How does a protein grip a surface where charged side chains, which prefer water, sit beside small nonpolar ones that offer little to hold? That is the problem posed by this site on an EthD family reductase from Sphingobium sp., and the candidate binder is a 115-residue nanobody. All structures and outcomes here come from computer predictions of the interface, not from measurement.

Target sequence: MMLKIMSMLKRNDDMTLDEFRKWAQLRHPRIAAEIPGLVAYKVNVCLTDDPARPYDAVNELWFESDAARVHGFAAKAGRDAAADVAAHCRTRTHLLVAELEVIRGPR

Starting nanobody: EVQLVESGGGLVQTGDSLRLSCAASGSTFDVLLWAWFRQAPGKQRELVARVAGSGATDYADFAKVRFTISRDTAKQTVYLQMSSLRPEDTAVYYCAVMTLSGTYWGQGTQVTVSS

Co-folded model of the target and the binder:
Amino acid sequence: MMLKIMSMLKRNDDMTLDEFRKWAQLRHPRIAAEIPGLVAYKVNVCLTDDPARPYDAVNELWFESDAARVHGFAAKAGRDAAADVAAHCRTRTHLLVAELEVIRGPR
Amino acid sequence: EVQLVESGGGLVQTGDSLRLSCAASGSTFDVLLWAWFRQAPGKQRELVARVAGSGATDYADFAKVRFTISRDTAKQTVYLQMSSLRPEDTAVYYCAVMTLSGTYWGQGTQVTVSS
């Protein structure tokens, strides 16, 4: 069963939002895309900078199953991704979610 | 949730050794990595050393020879043994635990190395 994860990130205090966006969009995905069992991955960086907000990005990850998620993060690629996030972000929080489509999306 | 308490920092002289400790409380069964990071004033946070649940370790280049990460699983504690300390090692050292649900940080411990 496919499993969806929300990954919520807040950048380190010494980064600008622009630096964070470049890392999140151009550098980190090369590492995270190698996680075994990851079948879809969307990066959503905030449009505006507000220091009071708890997060700068809320990313979406889909795994083949919960077992695949556990295995994928425990593998070297998953550990490397977690460490790369820790190097750039003071906050990394994952939520496993059940999606309910109330209104069909714009596509 | 995991709570982390670092200890062992302080003021030492060039060439001294120092052992940092990080005690974890709470559930650690889903931990991917234990790690030490450091941050000097005006610099970005950088990885020092990490250890996986398997026991596999990895080190930043500057730490490979002089620093050793280890775990005591019975005490849920991670250590960083630092030797041959230099003024450029001066930083706040942070313990981090990366789990399936998120990353947890200690408050940091200051290490100051005088010449």

Numbering runs sequentially along each chain, not by an antibody scheme. Each step makes swaps in the template, the best design so far, within its binding loops CDR1, CDR2 and CDR3.

## Step 1: Two leucines

Are Leu32→Met in CDR1 and Leu100→Tyr in CDR3 likely to harm binding?

Prediction: Yes, the pair is likely harmful. One branched side chain becomes flexible and the other aromatic, but neither template nor variant docks reliably, so contacts cannot explain why.

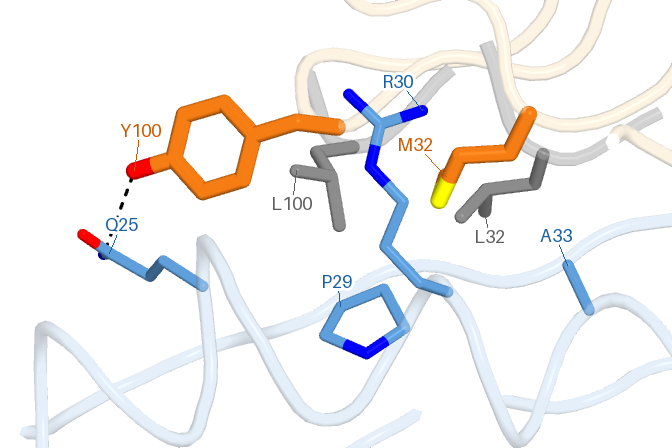
Leu32→Met and Leu100→Tyr, with the old binder laid onto the new pose, old side chains gray, new ones orange, and target Gln25, Pro29, Arg30 and Ala33 blue. These views use one predicted model apiece and draw its polar contacts as dashes; the text follows the consensus of the predictions, so the two can differ.

## Step 2: Two tyrosines

Could you say whether Leu33→Tyr in CDR1 with Thr103→Tyr in CDR3 is a favourable change?

Prediction: No, it is unfavourable. Tyrosine offers a broad ring and a hydrogen-bonding tip, yet the binder's placement stays uncertain.

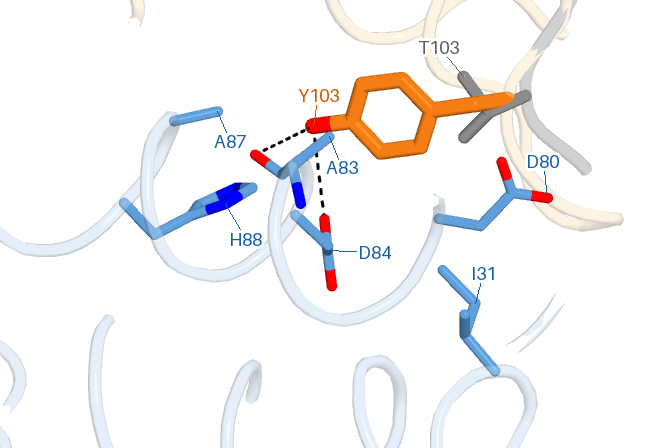
Thr103→Tyr, with the old binder laid onto the new pose near target Asp80, Ala83, Asp84 and His88.

## Step 3: Loop flexibility

Would you expect Ser101→Gly and Gly102→Pro in CDR3 to loosen the binder's hold?

Prediction: Yes, it loosens. Glycine frees the backbone and proline restricts it, but without a dependable pose neither can be blamed.

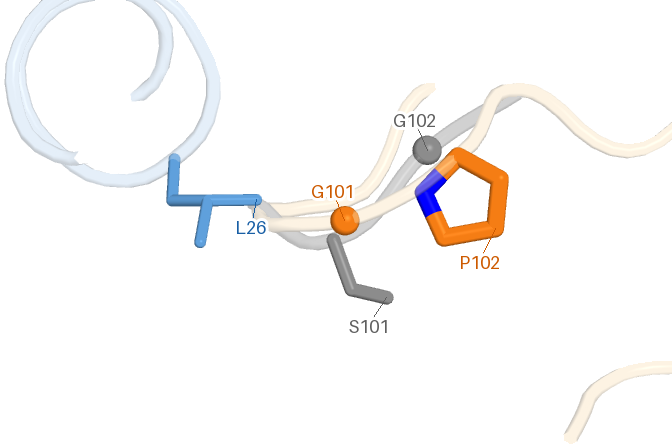
Ser101→Gly and Gly102→Pro, with the old binder laid onto the new pose near target Leu26.

## Step 4: Glycine in CDR1

Would you keep the Leu32→Gly variant or drop it?

Prediction: Drop it; binding suffers. The nonpolar side chain disappears entirely, and no clear interface emerges.

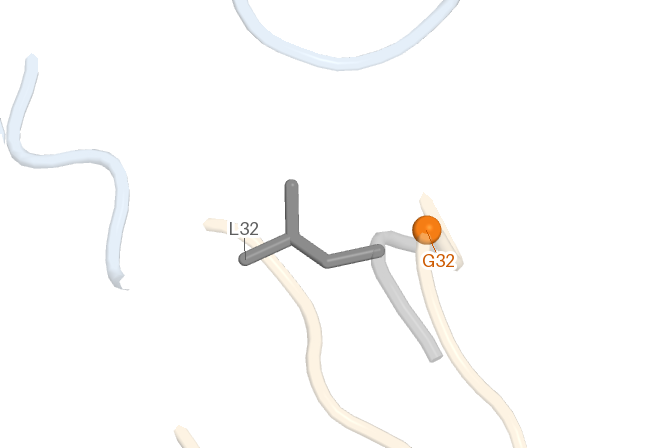
Leu32→Gly, with the old binder laid onto the new pose.

## Step 5: An isomer

After Leu33→Ile in CDR1, does the binder attach better than before?

Prediction: No, it attaches less well. The swap only moves a branch closer to the backbone, and the uncertain docking offers no explanation.

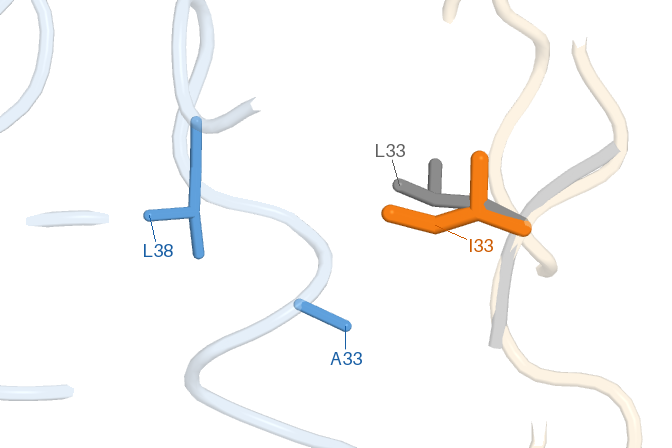
Leu33→Ile, with the old binder laid onto the new pose near target Ala33 and Leu38.

## Step 6: Position 99

Is Thr99→Asp in CDR3 neutral as far as binding goes?

Prediction: No, it is detrimental. A negative charge replaces a neutral hydroxyl, and no target partner can be assigned to either.

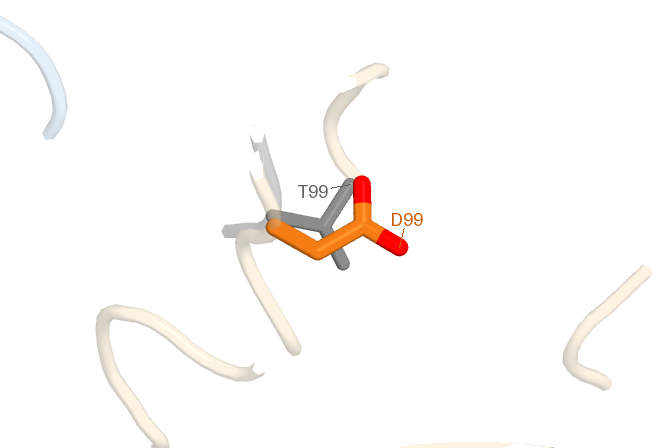
A close-up of Thr99→Asp.

## Step 7: Position 102

Is Gly102→Thr in CDR3 likely to harm binding?

Prediction: Yes, it is likely harmful. Threonine may restrict a bend that glycine allows, though with the pose unsettled this is a guess.

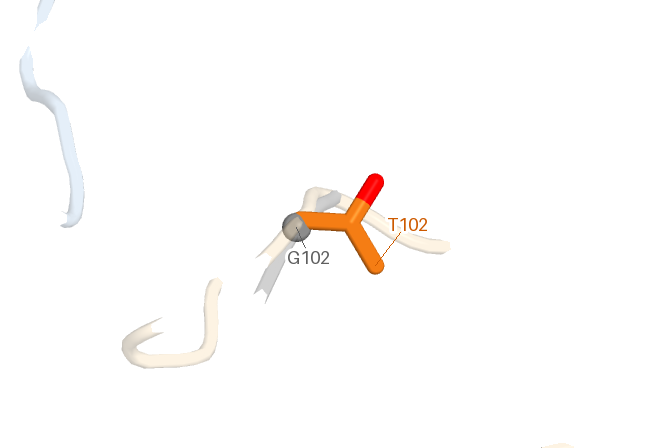
Gly102→Thr, with the old binder laid onto the new pose.

## Step 8: Bulk and charge

Would you call Met98→Trp with Thr103→Glu, both in CDR3, favourable for binding?

Prediction: No, the pair is unfavourable. Adding a large ring and an acid still yields no trustworthy contacts. The starting design remains the template.

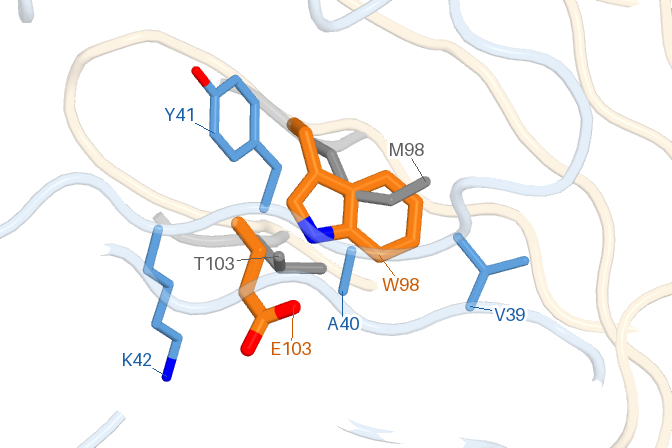
Met98→Trp and Thr103→Glu, with the old binder laid onto the new pose near target Val39, Ala40, Tyr41 and Lys42.

## Step 9: Position 101

Would you expect Ser101→Asp in CDR3 to loosen the hold?

Prediction: No, it tightens. The binder now takes a well-defined pose, with Asp101 hydrogen-bonded, backbone to backbone, to His94 on a target strand. Serine has the same backbone, so this bond alone does not explain the gain; the negative charge may suit a site rich in arginine. Asp101 joins the template.

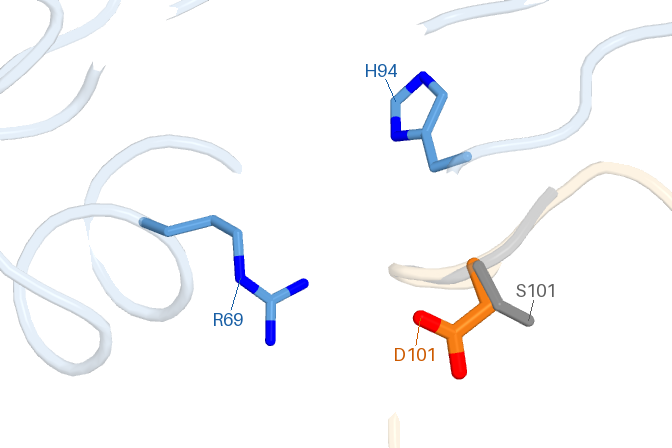
Ser101→Asp with target Arg69 and His94.

## Step 10: Positions 32 and 50

Would you keep or drop a variant with Leu32→Ser in CDR1 and Arg50→Gln in CDR2?

Prediction: Keep it; binding improves. Leu32 rests against target Phe73, whereas Ser32 has no lasting partner. Arg50 forms a salt bridge with target Asp80 and touches Ala83, but also lies near the positive Lys76. Neutral Gln50 instead hydrogen-bonds to the backbone of target Arg79.

Elsewhere, binder Phe37 and Leu47 settle onto target Ala83, and binder Asp58 pairs with Lys76. Binder Gln44, Ala52 and Trp105 lose contacts with target Asp14, Arg79 and Arg90, respectively. Relief of charge repulsion may contribute, but neither swap can be credited alone. Both enter the template.

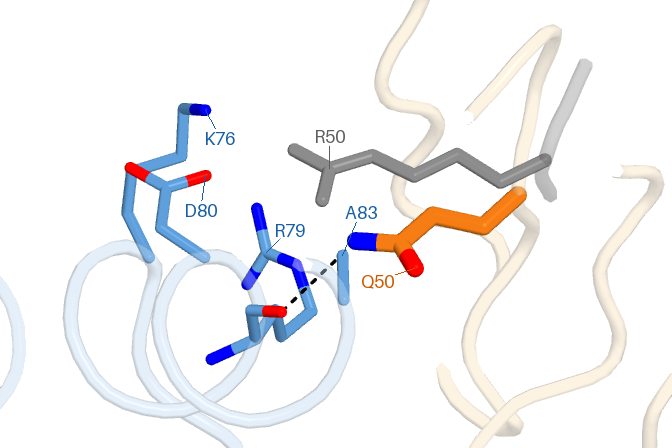
Arg50→Gln with target Lys76, Arg79, Asp80 and Ala83.

## Step 11: Positions 58 and 99

After Asp58→Ser in CDR2 and Thr99→Met in CDR3, does the binder attach better?

Prediction: No, it attaches far less well. Asp58, though close to the negative target Asp80, forms salt bridges with Lys76 and Arg79; Ser58 holds on to nothing. Met99 keeps threonine's backbone hydrogen bond to target Arg92.

Binder Phe37 and Leu47 leave target Ala83, and Gln50 loses its bond to Arg79. New contacts from binder Ala52, Met98 and Thr103 to target Arg79, Ala83 and Arg92, respectively, apparently cannot compensate. The missing salt bridges are a plausible cause, though Met99 may share the blame.

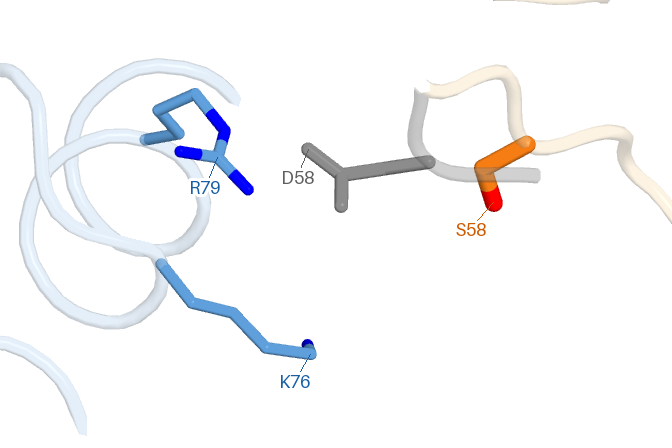
Asp58→Ser with target Lys76 and Arg79.

## Step 12: Positions 58 and 100

Is Asp58→Glu in CDR2 with Leu100→Gln in CDR3 a neutral change?

Prediction: No, it is detrimental. Glu58 still pairs with target Lys76 and lies near Asp80, but loses Arg79. Gln100 retains leucine's contacts with target Phe73 and His94 and adds Arg69, which also forms a salt bridge with binder Asp101.

As in step 11, binder Ala52 and Met98 gain helix contacts while Phe37, Leu47 and Gln50 lose theirs. The losses seem to outweigh the additions.

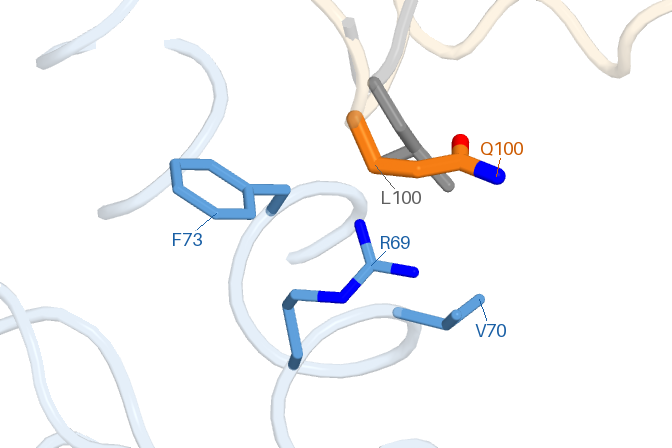
Leu100→Gln with target Arg69, Val70 and Phe73.

## Step 13: Two glutamates

Are Leu100→Glu and Thr103→Glu in CDR3 likely to harm binding?

Prediction: Yes, and severely. In the template, Leu100 lies against target Phe73 and makes a backbone hydrogen bond to His94, while Thr103 pairs backbones with Arg92. The variant no longer docks reliably. Placing a charge against the Phe73 ring may be costly, but the two effects cannot be separated.

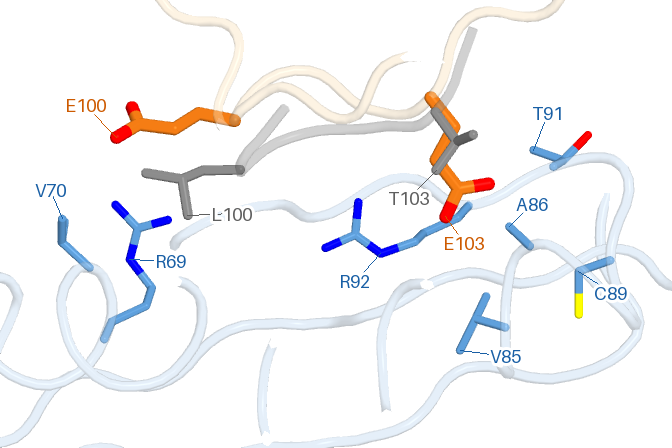
Leu100→Glu and Thr103→Glu, with the variant laid onto the earlier pose near target Arg69, Val70, Ala86 and Arg92.

## Step 14: Position 58 alone

Could you say whether Asp58→Glu by itself is favourable?

Prediction: No, it is unfavourable. Glu58 again keeps the salt bridge to target Lys76, stays near Asp80 and gives up Arg79. The surrounding contacts shift as in step 11. Since the charge is unchanged, the extra length probably fits this helix poorly, and may account for step 12 too. The template keeps Asp58.

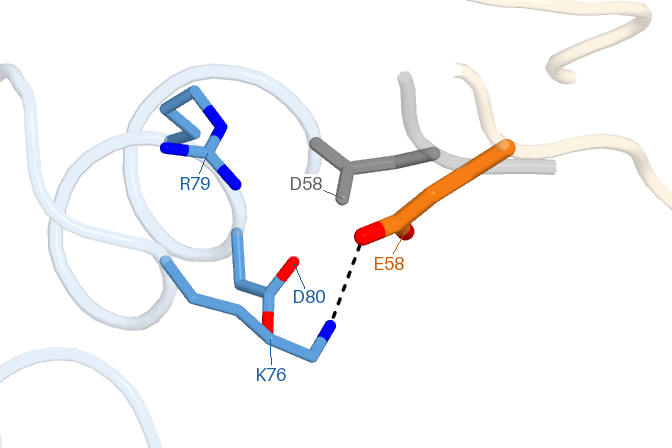
Asp58→Glu with target Lys76, Arg79 and Asp80.

## Step 15: Position 103 alone

Would you expect Thr103→Asp in CDR3 to loosen the hold?

Prediction: No, it tightens greatly. Where threonine shares a backbone hydrogen bond with target Arg92, aspartate nestles against that arginine and forms a salt bridge. This charge pairing probably drives the gain, and Asp103 joins the template.

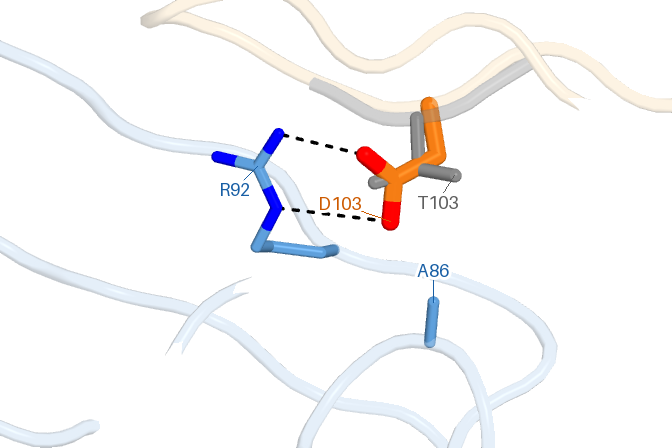
Thr103→Asp with target Ala86 and Arg92.

## Step 16: Positions 50 and 103

Would you keep or drop a variant with Gln50→Asp in CDR2 and Asp103→Glu in CDR3?

Prediction: Drop it; binding suffers badly. The pose becomes uncertain, so the template's hydrogen bond to target Arg79 and salt bridge with Arg92 can no longer be traced. Asp50 might repel target Asp80, or Glu103 might be too long. Every variant with Glu103 fares worse, but each also carries a second swap.

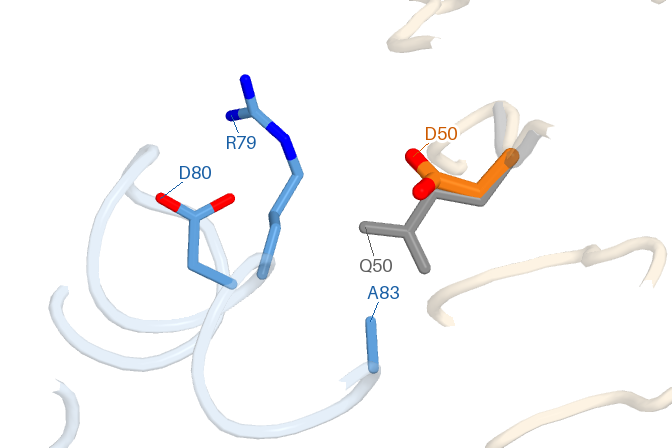
Gln50→Asp, with the variant laid onto the earlier pose near target Arg79, Asp80 and Ala83.

## What this target wants

The best design is the template from step 15, carrying Leu32→Ser, Arg50→Gln, Ser101→Asp and Thr103→Asp. Its interface is confidently modelled, and it is predicted to bind far better than the start.

Final sequence: EVQLVESGGGLVQTGDSLRLSCAASGSTFDVSLWAWFRQAPGKQRELVAQVAGSGATDYADFAKVRFTISRDTAKQTVYLQMSSLRPEDTAVYYCAVMTLDGDYWGQGTQVTVSS

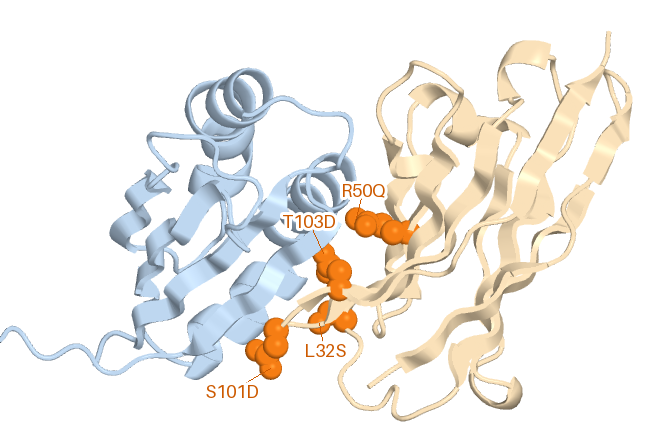
The whole final complex, with the target pale blue, the binder pale orange and side chains that differ from the start as orange spheres.

The predictions favour a CDR3 whose residues 99 to 102 make backbone hydrogen bonds along the target strand at Arg92 and His94. They prefer aspartate at binder positions 101 and 103, the latter paired with Arg92, and retain nonpolar Leu100 against target Phe73.

Along the target helix, they favour short, acidic Asp58 bridging Lys76 and Arg79, with neutral Gln50 and Leu33 also meeting Arg79. The binder's framework, untested by swaps, completes the interface: Phe37, Leu47 and Trp105 cover the target's Ala83, Ala86 and Ala87 patch, while Gln39 and Arg45 hydrogen-bond to target Asp14 and Asn12.

The predictions argue against lengthening Asp58 and, less certainly because the swaps come in pairs, against removing its charge, putting a charge at 50 or 100, or using glutamate at 103. Negative charge appears to help only where its position and reach suit the target.